Biochemist: The target is an anti-sigma factor antagonist from Couchioplanes caeruleus: MTDTEPWAGPSAPPPPASVTVVGTTDALTIAVAGELDAANRVAVHDALHDAIAARSPRHVVIDLAGLSFCDTAGIRVLAGILRQLTVDGTTCHVRKPQPHVARLLRLIPTDAVVVP

The starting design is a 75-residue minibinder: SRYREIIDRVLADPDLRGDLIAAKEIAKEDPETGARFLARGLSGRFDPESIRAIAEEQLPEYGPEALRLLEEALA

Structure prediction before any mutation:
Amino acid sequence: MTDTEPWAGPSAPPPPASVTVVGTTDALTIAVAGELDAANRVAVHDALHDAIAARSPRHVVIDLAGLSFCDTAGIRVLAGILRQLTVDGTTCHVRKPQPHVARLLRLIPTDAVVVP
Amino acid sequence: SRYREIIDRVLADPDLRGDLIAAKEIAKEDPETGARFLARGLSGRFDPESIRAIAEEQLPEYGPEALRLLEEALA
Repeated sequence: MTDTEPWAGPSAPPPPASVTVVGTTDALTIAVAGELDAANRVAVHDALHDAIAARSPRHVVIDLAGLSFCDTAGIRVLAGILRQLTVDGTTCHVRKPQPHVARLLRLIPTDAVVVP
Repeated sequence: SRYREIIDRVLADPDLRGDLIAAKEIAKEDPETGARFLARGLSGRFDPESIRAIAEEQLPEYGPEALRLLEEALA
């Protein structure tokens, strides 16, 4: 930390992405908003997992309209949730990802349908 | 050399390597968004000079325009 190079030290965590549960047991809608990255990915994973486990839904909609940033660590969390839903026999739609998030989702195979 | 060790570490880390690939793919559609993505993904882990060096060596498709946008995002 005493080096002369301009260096951002250990990063402060970005604001956590918010996870908001909306909908019924049969069509659970979960909105993820804000910025999802390595610093908050565990909290976001746990919130998504717990919301889904508490309701045992047949259909999940993950609404990404408010997700303004997602890096590779964050996209792996989303992809992992989507894969678990497929294993559990739960259908899933992903809605309104911003362009860079949509591109990240295309890099990782999932069974989820992305809706504009 | 210091930059060689940094680049080896980036390429060995699946998340950081994935961020390089994603930054390249995003920049094909939107160079400004790609540059901000890379700056955000690597900030806090590397200083700005190192991030520029990584981009210049590992993202040759990041032409002069994208590199300028990266410098602006790191400032």

Which part of the target are we looking at?

Structural biologist: The site combines the target's loop residues W7, E35, A38, S68, F69, C70 and D71 with its helical residues T72, R76, P99, H100, R103, L104 and L107. Every structure and binding effect we discuss is computed, not measured.

Biochemist: The first candidate has E29→R in binder helix 2 and F46→P in a loop. How does it fare?

Structural biologist: The starting design has no reliable placement on the target, so neither original residue has assignable contacts. This candidate ranks lower. Its placement is also uncertain, leaving no contacts to explain why, and the start remains the current lead.

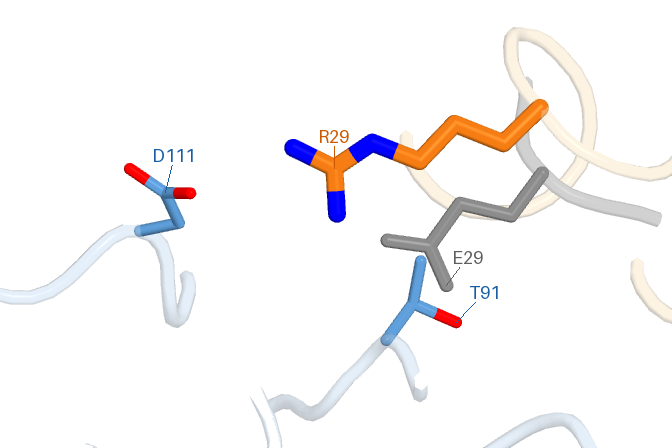
E29→R near target T91 and D111, with the old binder overlaid on the new pose, the old side chain gray, the new one orange and target residues blue. Throughout, dashed lines are the polar contacts of just the one model drawn; the text follows the consensus of the predictions, so the two can differ.

Biochemist: What about F37→S with R40→N, both in helix 3?

Structural biologist: Again, the old residues have no established partners. The pair is expected to reduce affinity and is dropped. With the complex still undefined, the cause is unclear.

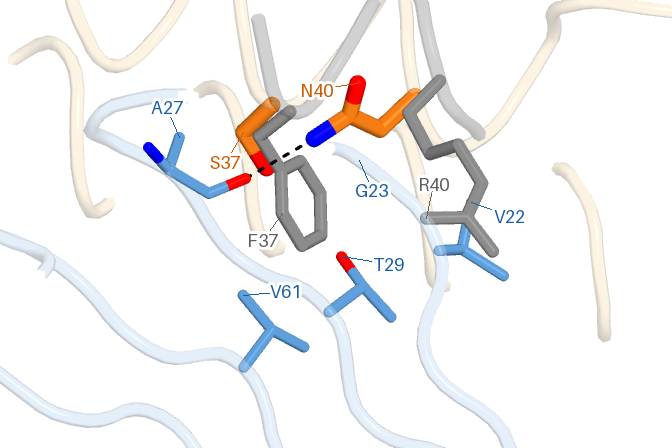
F37→S and R40→N near target V22, G23, A27, T29 and V61, with the old binder overlaid on the new pose.

Biochemist: And D19→N and E29→K in helix 2, plus G41→S in helix 3?

Structural biologist: None has a defined contact beforehand. This candidate ranks far higher and becomes the current lead, with all three replacements carried forward. Binder N19 now hydrogen-bonds to target T72, in a network involving both side chains and backbones. Binder S41 grazes target F69 and D71, while binder K29 sits near the like-charged target R103. Removing a negative charge near target D71 may help, but no single replacement can take the credit.

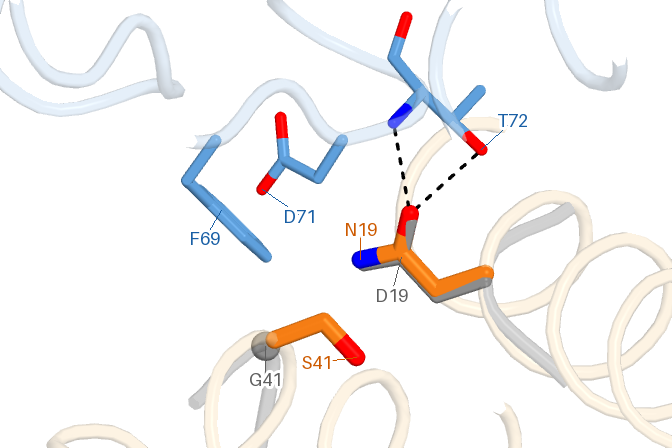
D19→N and G41→S with target F69, D71 and T72.

Biochemist: What does G18→S do in helix 2?

Structural biologist: The glycine only brushes target T72. Serine is expected to enhance affinity, and it joins the current lead. It rests against target T72 and hydrogen-bonds to target R76, which plausibly explains the gain.

The binder also shifts. Its N19 gains a hydrogen bond to target D71 and gives up the one from its own backbone to target T72. Its I26 settles against target R103 and L104, while its D15 loses contact with target A73 and a salt bridge to target R76.

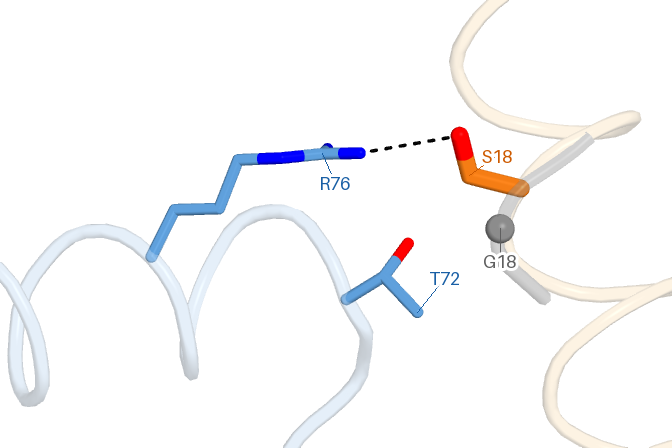
G18→S with target T72 and R76.

Biochemist: Next door, how does N19→T compare?

Structural biologist: The asparagine lies against target D71 and T72, hydrogen-bonding to both and to the backbone of T72. With threonine the design ranks far lower, and its placement becomes uncertain. Threonine is polar too, but its shorter, branched side chain probably cannot reproduce the amide's bonding geometry.

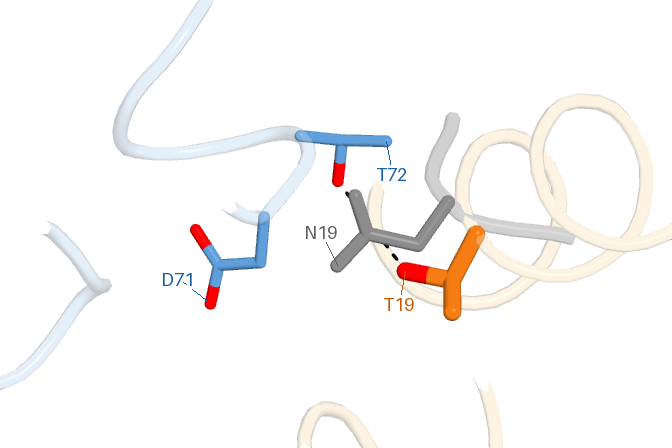
N19→T with target D71 and T72.

Biochemist: One turn along helix 2, what about A22→N?

Structural biologist: The alanine lightly touches target T72, L104 and L107. This replacement is expected to reduce affinity greatly, and no dependable binding arrangement remains. A larger, polar group likely fits poorly beside those leucines.

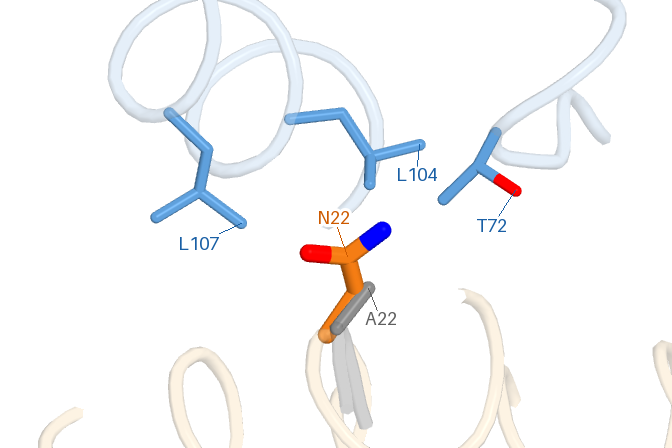
A22→N overlaid on the earlier pose, with target T72, L104 and L107.

Biochemist: What happens with F37→S alone, in the current lead?

Structural biologist: Here the phenylalanine nestles against target F69, D71, H100 and L104. Serine ranks far lower, with no settled position for the binder. A small hydroxyl side chain presumably cannot cover the partly hydrophobic surface that the ring spans.

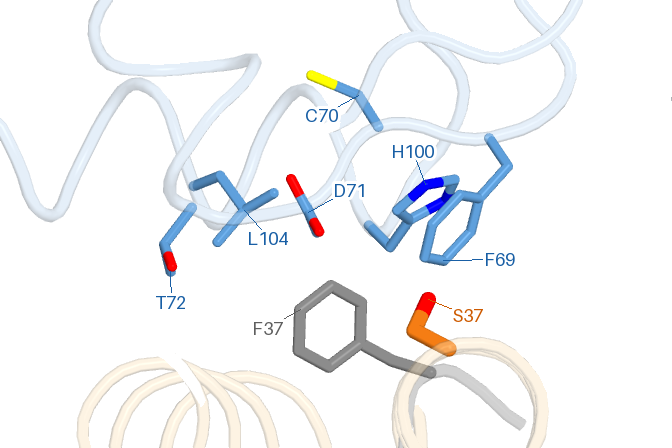
F37→S overlaid on the earlier pose, with target F69, C70, D71, T72, H100 and L104.

Biochemist: Back in helix 2, how about S18→A?

Structural biologist: The serine contacts target T72 and hydrogen-bonds to target R76. Alanine is expected to reduce affinity. It keeps the T72 contact but loses the hydrogen bond, and binder T33 no longer rests on target P99. Since alanine generally suits helices better, this suggests that serine's advantage comes from its hydroxyl.

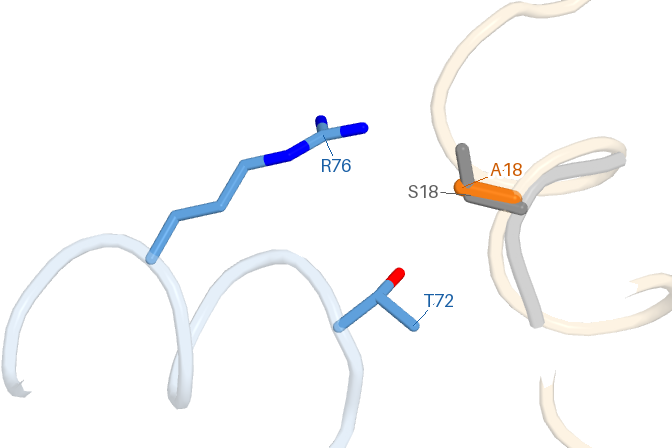
S18→A with target T72 and R76.

Biochemist: And S18→L together with N19→Y?

Structural biologist: The existing pair supplies hydrogen bonds to target D71, T72 and R76. This candidate ranks far lower and cannot be placed reliably. Bulky side chains probably crowd that polar patch and disrupt its bonding, though their separate effects are unknown.

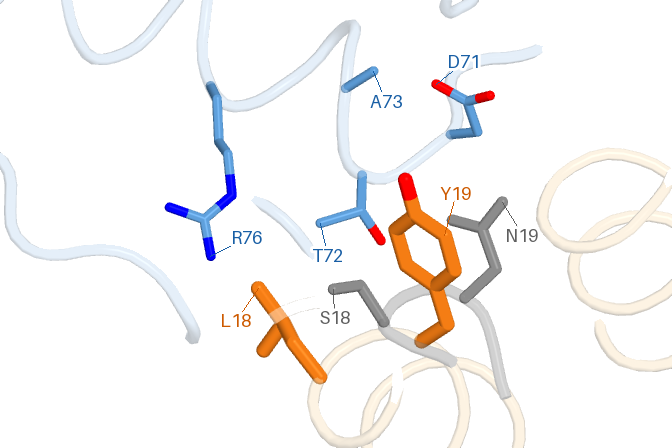
N19→Y and S18→L with target D71, T72, A73 and R76.

Biochemist: What of P31→I in helix 3 and P60→S in helix 4?

Structural biologist: Neither proline makes a persistent contact with the target. Together, the replacements are expected to enhance affinity, and both enter the current lead. The new residues have no steady target partners either, so contacts do not explain the gain. Proline restricts backbone shape and lacks an amide hydrogen, so an effect on the binder's own helices is possible.

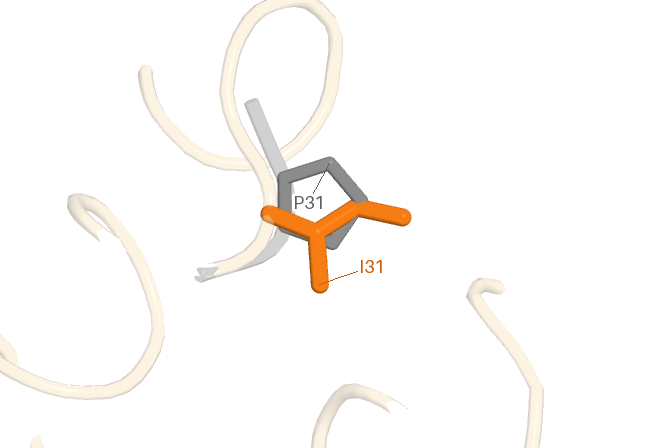
P31→I, with the old binder overlaid on the new pose and no target residue near enough to draw.

Biochemist: Suppose we combine K29→Q, F37→W and S41→K.

Structural biologist: On helix 2, binder K29 skims target R103. On helix 3, binder F37 sits against target F69, D71, H100 and L104, and binder S41 just reaches target F69. The combination ranks far lower and has no well-defined complex. Tryptophan may be too large for the ring's space, but either other replacement could contribute.

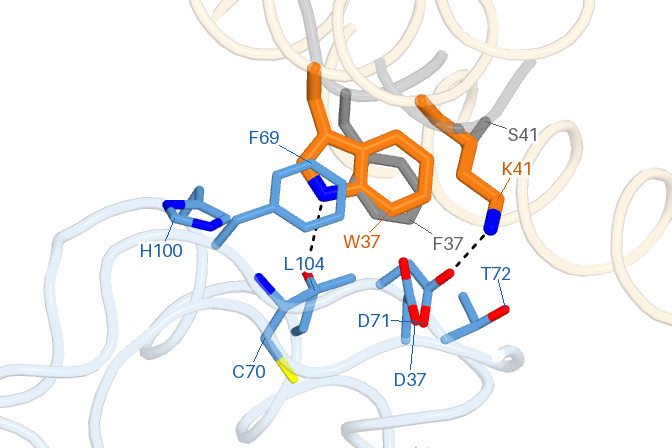
F37→W and S41→K with target D37, F69, C70, D71, T72, H100 and L104.

Biochemist: How does A22→E fare with the loop replacement S43→D?

Structural biologist: Binder A22 lies at the edge of target T72, L104 and L107, while binder S43 has no lasting contact. The pair is expected to reduce affinity sharply, and the binding geometry becomes unclear. A long, charged side chain beside leucines is a plausible cause, consistent with A22→N, though it is not isolated here.

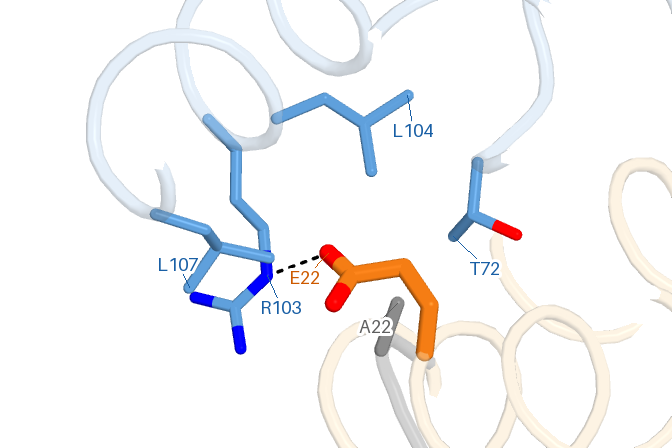
A22→E with target T72, R103, L104 and L107.

Biochemist: What about F37→M, with A73→V in helix 5 and A75→S at the binder's tail?

Structural biologist: Of the old residues, only the phenylalanine steadily engages the target, at F69, D71, H100 and L104. This candidate ranks far lower. Methionine still meets target D71 and L104 but loses F69 and H100, and binder T33 loses target P99. That suggests the ring matters for engaging the aromatic partners, although the other replacements may share the blame.

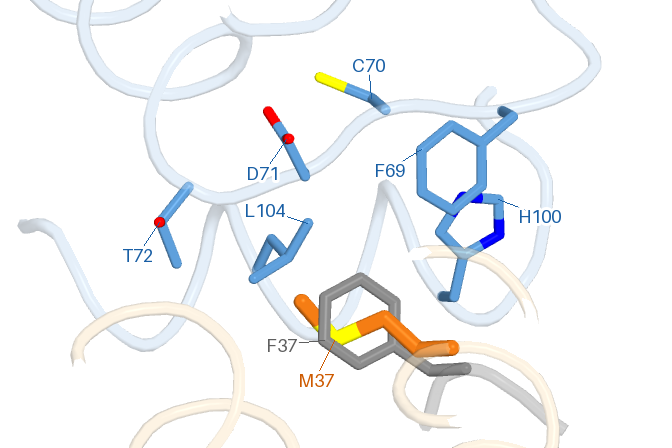
F37→M with target F69, C70, D71, T72, H100 and L104.

Biochemist: And E25→D in helix 2 with R40→P in helix 3?

Structural biologist: Binder E25 leans on target L107. Binder R40 forms a salt bridge with target E35 and lies against target F69. These replacements are expected to reduce affinity substantially, leaving no trustworthy placement. Aspartate may fall short of the leucine, while proline removes the positive charge and could distort the helix. Either or both might be responsible.

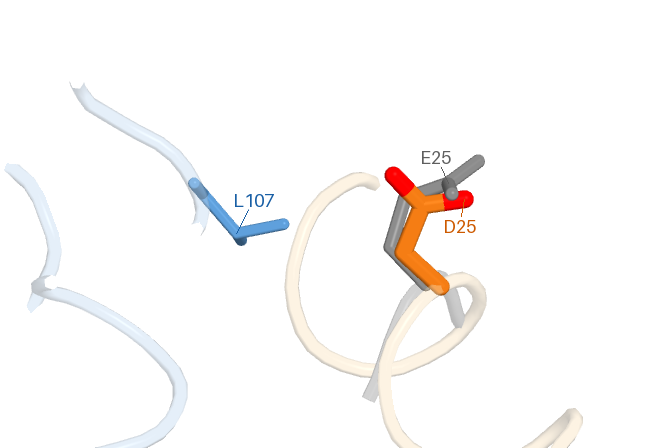
E25→D overlaid on the earlier pose, with target L107.

Biochemist: How do A22→V, R40→L and A75→L compare?

Structural biologist: Binder A22 has its light contacts with target T72, L104 and L107, binder R40 engages target E35 and F69, and the terminal alanine has no steady partner. The candidate ranks far lower, its position on the target unresolved. Valine's branching may crowd a close approach, and leucine cannot form the salt bridge, but those effects cannot be separated.

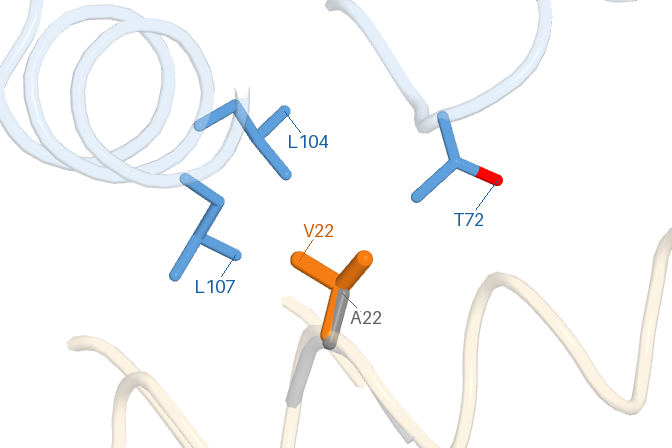
A22→V overlaid on the earlier pose, with target T72, L104 and L107.

Biochemist: What about D15→E in helix 2, D30→N in the following loop, and F37→Y?

Structural biologist: Binder D15 grazes target A38 and T72, binder D30 forms a salt bridge with target R103, and binder F37 contacts target F69, D71, H100 and L104. The set is expected to reduce affinity greatly, and no reliable complex emerges. Losing the charge pair or forcing a hydroxyl into the ring's space could explain it, and the longer acidic side chain may also matter.

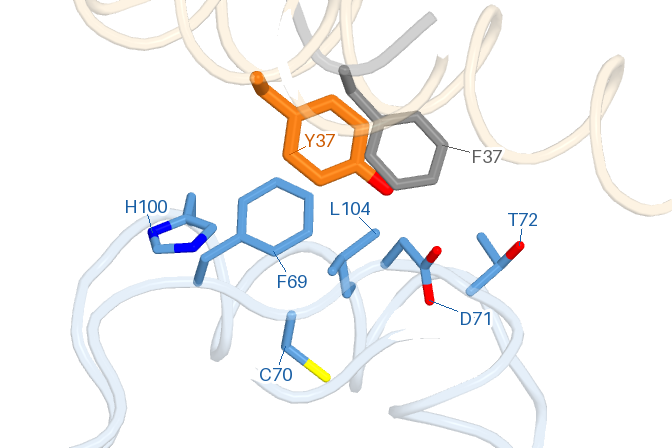
F37→Y with target F69, C70, D71, T72, H100 and L104.

Biochemist: Which design is best overall?

Structural biologist: The one carrying G18→S, D19→N, E29→K, P31→I, G41→S and P60→S. It ranks far higher than the start and has a confidently predicted interface. Its sequence is: SRYREIIDRVLADPDLRSNLIAAKEIAKKDIETGARFLARSLSGRFDPESIRAIAEEQLSEYGPEALRLLEEALA

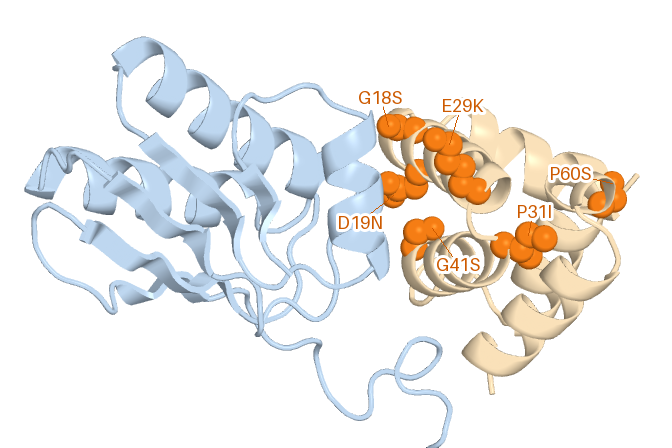
The whole final complex, with the target pale blue, the binder pale orange and side chains that differ from the start as orange spheres.

Biochemist: So what does this target want from a binder?

Structural biologist: The predictions favor compact hydrogen-bonding groups on helix 2: serine at binder position 18 for target T72 and R76, and asparagine at 19 for target D71 and T72. They favor a small alanine at 22, with binder E25 against target L107 and binder I26 against target R103 and L104.

On helix 3, they favor phenylalanine at 37, spanning target F69, D71, H100 and L104, with binder T33 resting on target P99 and H100. Complementary charges complete the modelled interface, pairing binder D30 with target R103 and binder R40 with target E35, though neither is tested alone. Away from the contacts, isoleucine at 31 and serine at 60 are jointly preferred to prolines.

The clearest things to avoid in the binder are losing the hydroxyl at 18, swapping the amide at 19 for threonine, putting a larger polar residue at 22 and shrinking 37 to serine. The combined replacements also caution, less directly, against bulk at 18, 19 or 22, other large side chains at 37, and removing either salt bridge.